Researcher: The target is a DUF2922 domain-containing protein from Clostridium: MEYTLAMNFLTESGLKTTLSVSGVKTSLTKDEVNALMDIVISKNIFETNSGDLVKKAGAQLTQRQVTKFDVA

The starting binder is a nanobody: EVQLVESGGGVVQPGGSLRLSCAASGSISNILMMAWYRQAPGKQRELVALIIGGDLIRSADSVKGRFTISRVNAKDTVYLQMNSLRPEDTALYYCYMLDLSGGRLPEYWGQGTLVTVSS

Here is the predicted structure of the unmutated complex.
Amino acid sequence: MEYTLAMNFLTESGLKTTLSVSGVKTSLTKDEVNALMDIVISKNIFETNSGDLVKKAGAQLTQRQVTKFDVA
Amino acid sequence: EVQLVESGGGVVQPGGSLRLSCAASGSISNILMMAWYRQAPGKQRELVALIIGGDLIRSADSVKGRFTISRVNAKDTVYLQMNSLRPEDTALYYCYMLDLSGGRLPEYWGQGTLVTVSS
């Protein structure tokens, strides 16, 4: 099973920006997501055209399951 | 105990290319973020490039279009492809990984691999 984490932030100019992470192998708790978003902000590791990420604006974790059929 | 092992540094002429690699030793269950930093003599350590997951990438403006970060999906290995190298790229390059396991978010740093660009 695979998870995709979408993290929504506000930039300094007030624009919403989403950072999406695919290929997450385990489910994540609210506390783990919250801590990761805090690190993204505090480490100032993203500079966007609309400024730094300054505020958390939500997150979503999506589970994807794939069933493959070997046909022919 | 996890250790990061860098390789691929060396001496190269301006305009040349190098590929750095970094692998985690030990068992890490959920490395979410990998990055390369560099520190030139007399300067502060600076971010070169980072990748979160398999597809979210950011590079410093000074290396944009010349350096490419990537990771291997099945391994805790990150690469930095460095093209069109310049003398100002001379630095000790450090690998960085952020583990998401258990909510503690431990950070790991490598010892560095030296890149020298000289004419």

How does it sit?

Modeller: These structures are computed, so every binding effect is a prediction rather than a measurement. Numbering runs sequentially along each chain. In the binder's CDR2 loop, L50, I52, L56 and R58 gather around target F46. In CDR1, L32 meets target L36 and M33 meets target I45. CDR3 lays leucines against target L28, A35 and I39, while its E107 forms a salt bridge with target K43.

Researcher: What does the mutation G53D do in CDR2?

Modeller: It is predicted to diminish binding. The glycine only grazes target V21 and S22, and the aspartate variant has no reliable pose. There may be little room for a side chain here.

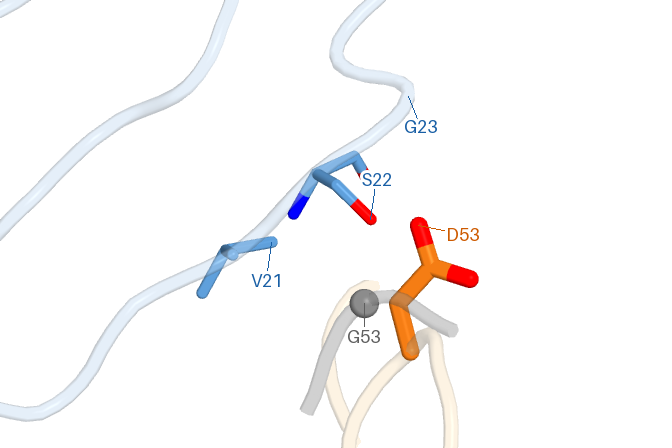
G53D beside target V21, S22 and G23, with the old residue gray, the new one orange and the target's residues blue. Throughout, dashed lines are the polar contacts of just the one model drawn; the description keeps to bonds found in a majority of the models.

Researcher: And D55N, in the same loop?

Modeller: That is computed to be favorable, and becomes the working design. Aspartate hydrogen-bonds to target S22; asparagine keeps that bond and adds others to the backbone of target S20 and S22. Its amide can donate hydrogen bonds, which probably suits this strand. Elsewhere, binder M33, R58 and N73 gain contacts, while L32 and L100 lose some.

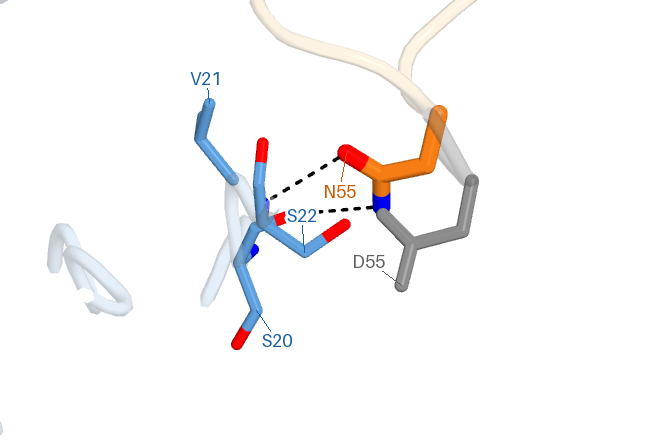
D55N with target S20, V21 and S22.

Researcher: What about G102K in CDR3?

Modeller: It is expected to hurt badly. The glycine backbone hydrogen-bonds to target E32, in a helix. Lysine might seem a natural partner for that acid, but the variant cannot be placed with confidence. Perhaps the loop needs glycine's flexibility.

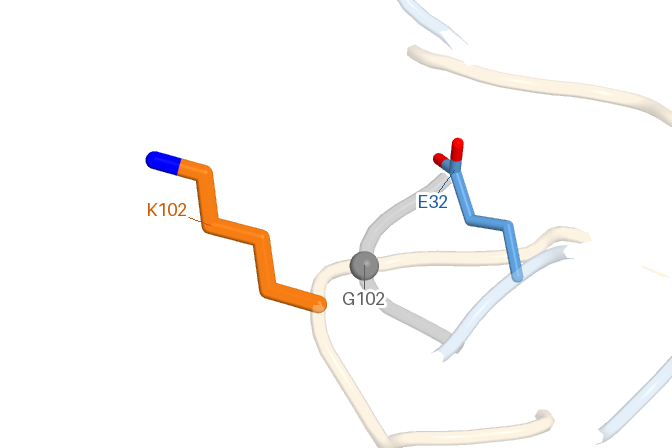
G102K near target E32.

Researcher: How does G54D fare in CDR2?

Modeller: It is predicted to boost binding, and joins D55N in the working design. Aspartate retains glycine's backbone-to-backbone hydrogen bond with target S22 and adds another bond to that serine. This apparently outweighs the like charge of nearby target E2 and a lost bond between binder N73 and target K25.

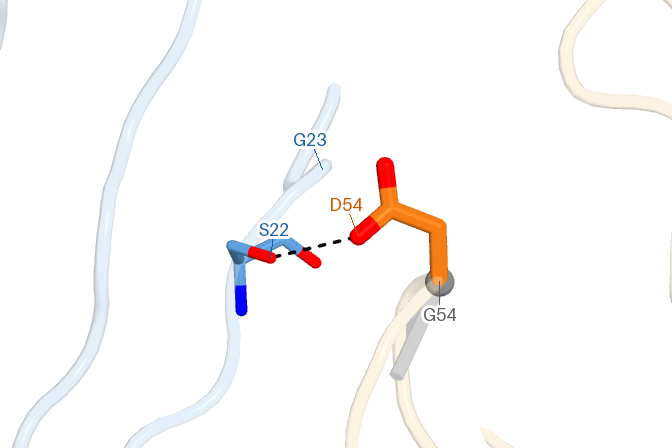
G54D with target S22 and G23.

Researcher: What comes of G53A/N55Y/R58M, all in CDR2?

Modeller: This step is computed to be strongly unfavorable. It replaces the asparagine bonded to target S20 and S22, the arginine resting on target I45 and F46, and the small G53. No dependable pose emerges, and no single mutation can be blamed.

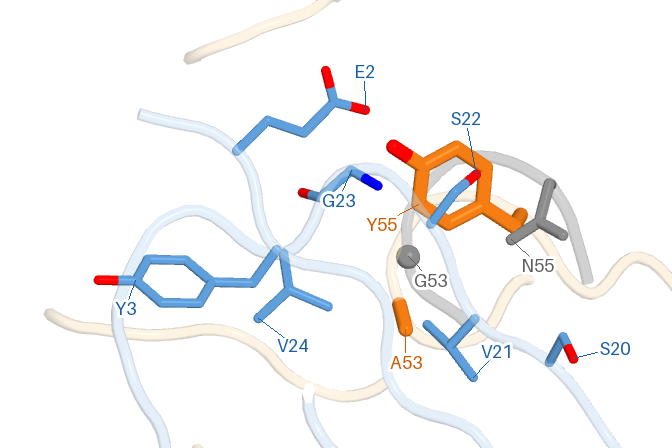
N55Y and G53A, laid onto the earlier design's pose, near target E2 and S20 through V24.

Researcher: And L105M in CDR3?

Modeller: It is predicted to be harmless, without a clear gain, so leucine stays. Both side chains lie against target A35 and I39, suggesting that either covers this helical patch adequately.

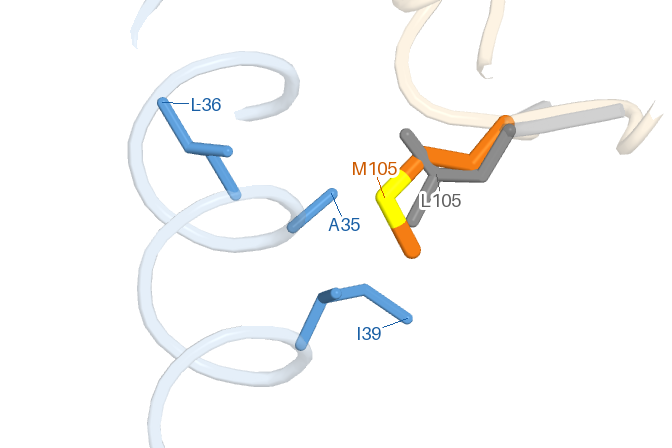
L105M with target A35, L36 and I39.

Researcher: What does L56F do in CDR2?

Modeller: It is predicted to diminish binding sharply. Phenylalanine still touches target L19 and F46, but its neighbors suffer: binder I52 leaves target F46, D54 loses a hydrogen bond to target S22, and N55 loses its bond to the target S20 backbone. The larger ring seems to displace the loop.

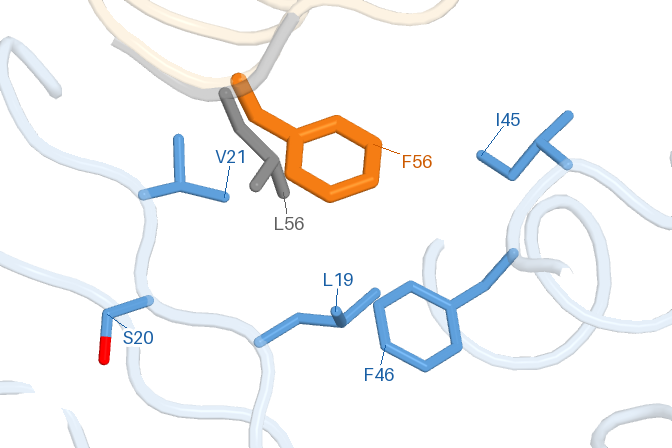
L56F among target L19, S20, V21, I45 and F46.

Researcher: How about G53S/D54N/E107P, across CDR2 and CDR3?

Modeller: Together they are expected to hurt greatly, and the pose is uncertain. Proline cannot keep the salt bridge from binder E107 to target K43, while the other mutations alter the turn beside target S22. Any of them could contribute.

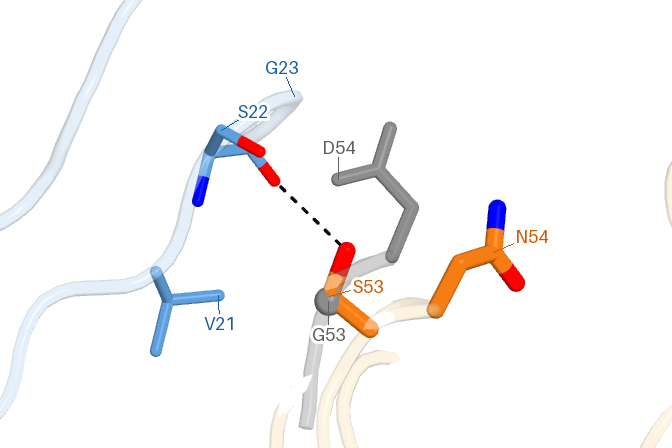
D54N and G53S beside target V21, S22 and G23.

Researcher: And L56T?

Modeller: That mutation is predicted to be very harmful. Leucine reaches target L19 and F46, which the shorter, more polar threonine may fail to cover, though there is no trustworthy pose to check. Taken with L56F, this suggests a narrow preference in size and shape.

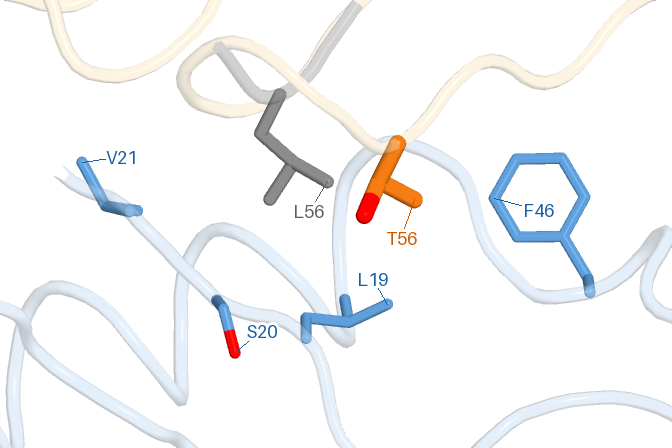
L56T with target L19, S20, V21 and F46.

Researcher: What happens with L100N in CDR3?

Modeller: It is computed to be roughly neutral and is not kept. Leucine contacts target L28, E32 and L36; asparagine stays on L28 and hydrogen-bonds to target T26. Elsewhere, binder Y37 gains a bond to target K43, while binder G102 loses its bond to target E32. Such trades may cancel out.

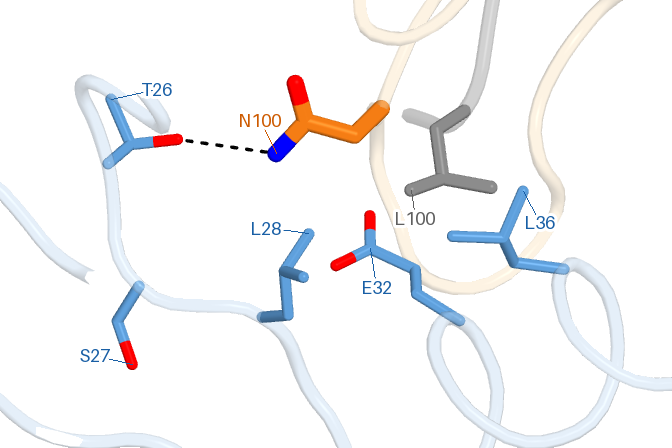
L100N near target T26, L28, E32 and L36.

Researcher: And G53M/G102R/L105N?

Modeller: The combination is computed to be highly unfavorable, with no credible pose. Long side chains replace the glycines beside target S22 and E32, and a polar amide replaces the leucine on target A35 and I39. Crowding is plausible, but the effects cannot be separated.

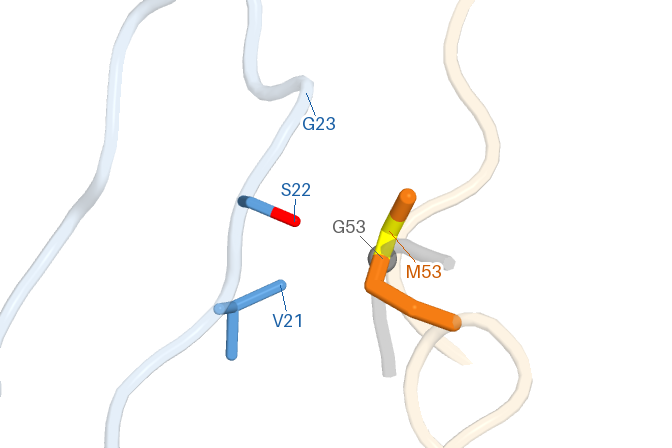
G53M beside target V21, S22 and G23.

Researcher: What about I52Y/L98S/L100N?

Modeller: This step is predicted to diminish binding severely. Binder I52 normally rests on target V21 and F46, and L98 on target I39. Since L100N alone changes little, suspicion falls on tyrosine's bulk or serine's reduced hydrophobic surface, although the variant's placement is unresolved.

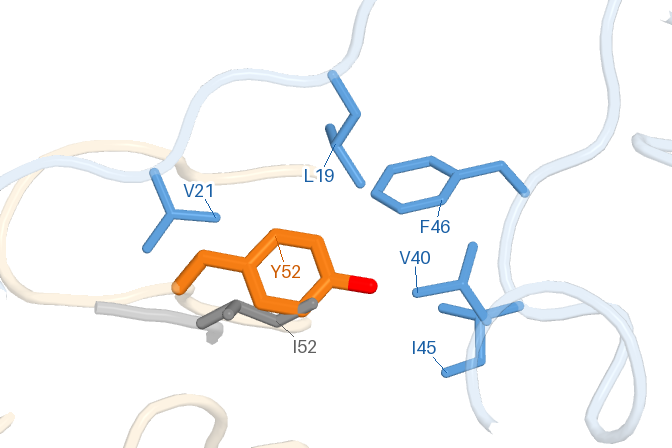
I52Y among target L19, V21, V40, I45 and F46.

Researcher: How does I52Y/L56E/I57V fare within CDR2?

Modeller: It is expected to hurt considerably, again without a reliable pose. All three original residues touch target F46, though I57 only faintly. Added bulk and charge probably suit this hydrophobic patch poorly, but tyrosine's own effect remains unknown.

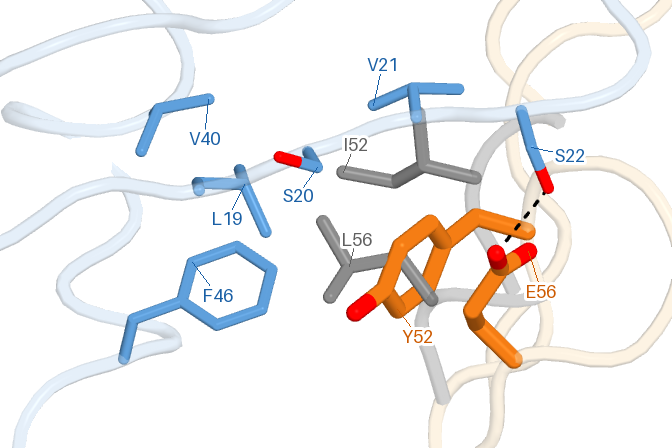
I52Y and L56E near target L19, V21, V40 and F46.

Researcher: And M33I in CDR1?

Modeller: It is predicted to be harmless but no improvement, so methionine remains. Contact shifts from target I45 to target L36 and I39, apparently an even exchange of hydrophobic partners.

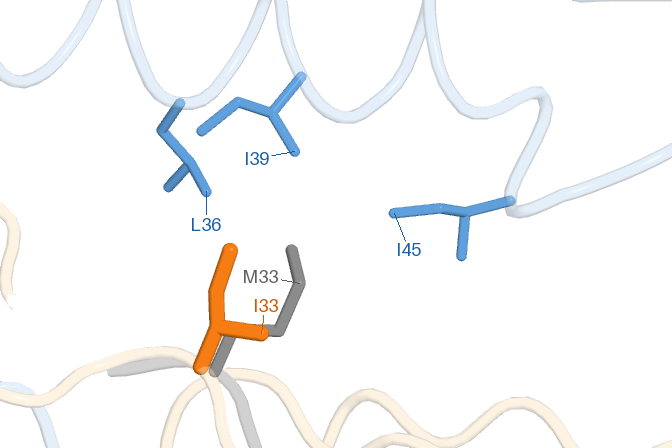
M33I with target L36, I39 and I45.

Researcher: What does N55S/R58M/G103N do?

Modeller: The trio is predicted to be severely harmful. Serine may be too short to reproduce asparagine's bonds to the target strand. The step also replaces the arginine on target I45 and F46 and a CDR3 glycine brushing target E32 and A35. Without a convincing pose, the cause stays open.

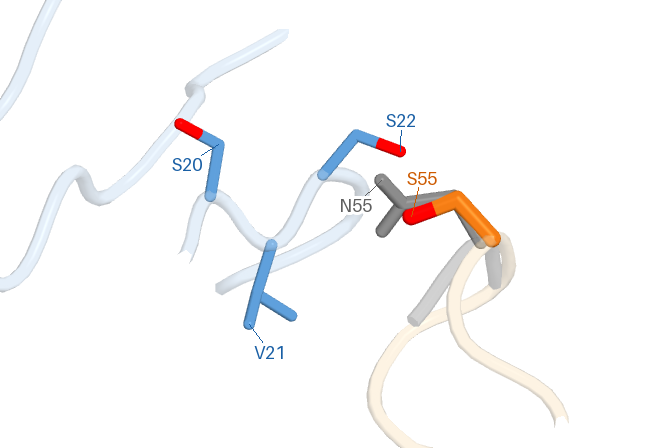
N55S beside target S20, V21 and S22.

Researcher: And I52L/S101P/L105T?

Modeller: This step is expected to help, and all three enter the working design. Leucine keeps isoleucine's contacts with target V21 and F46 and also reaches target L36. Proline, like serine, only skims target E32, and threonine preserves the contacts with target A35 and I39. Binder M33, L50 and L56 also gain contacts. A closer fit may explain the gain, but no mutation earns credit alone.

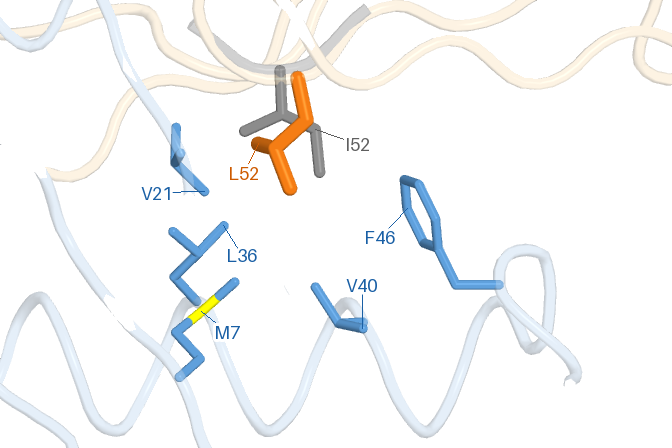
I52L among target M7, V21, L36, V40 and F46.

Researcher: Which design comes out best overall?

Modeller: The one carrying I52L/G54D/D55N/S101P/L105T. It is predicted to bind far better than the start, with moderate confidence in its interface: EVQLVESGGGVVQPGGSLRLSCAASGSISNILMMAWYRQAPGKQRELVALILGDNLIRSADSVKGRFTISRVNAKDTVYLQMNSLRPEDTALYYCYMLDLPGGRTPEYWGQGTLVTVSS

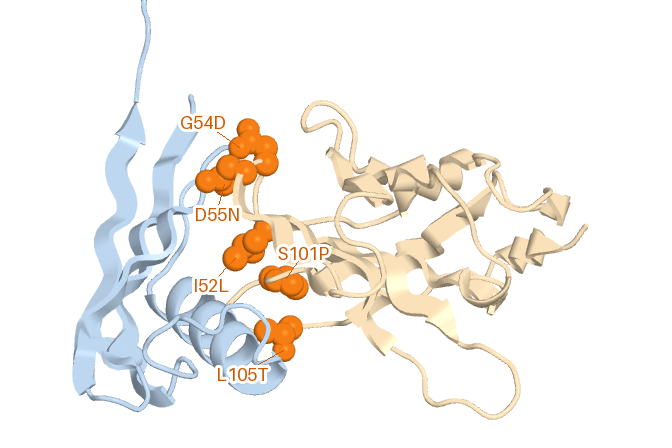
The final complex, with the target pale blue, the binder pale orange and side chains that differ from the start as orange spheres.

Researcher: What does this target want from a binder?

Modeller: The predictions favor hydrogen bonds to target S20 and S22, supplied by aspartate at binder position 54 and asparagine at 55. Beside them, they favor leucines at binder 50, 52 and 56 around target V21 and F46. CDR3 covers the target helix, with L98 on target I39, the G102 backbone bonded to target E32, and acidic E107 paired with target K43. Binder positions 33, 100 and 105 tolerate some variation.

They also favor keeping glycine at binder 53 and 102, although most replacements there come with other mutations. Avoid an aromatic ring or a short polar side chain at 56, and be wary of adding a charge merely because its opposite lies nearby.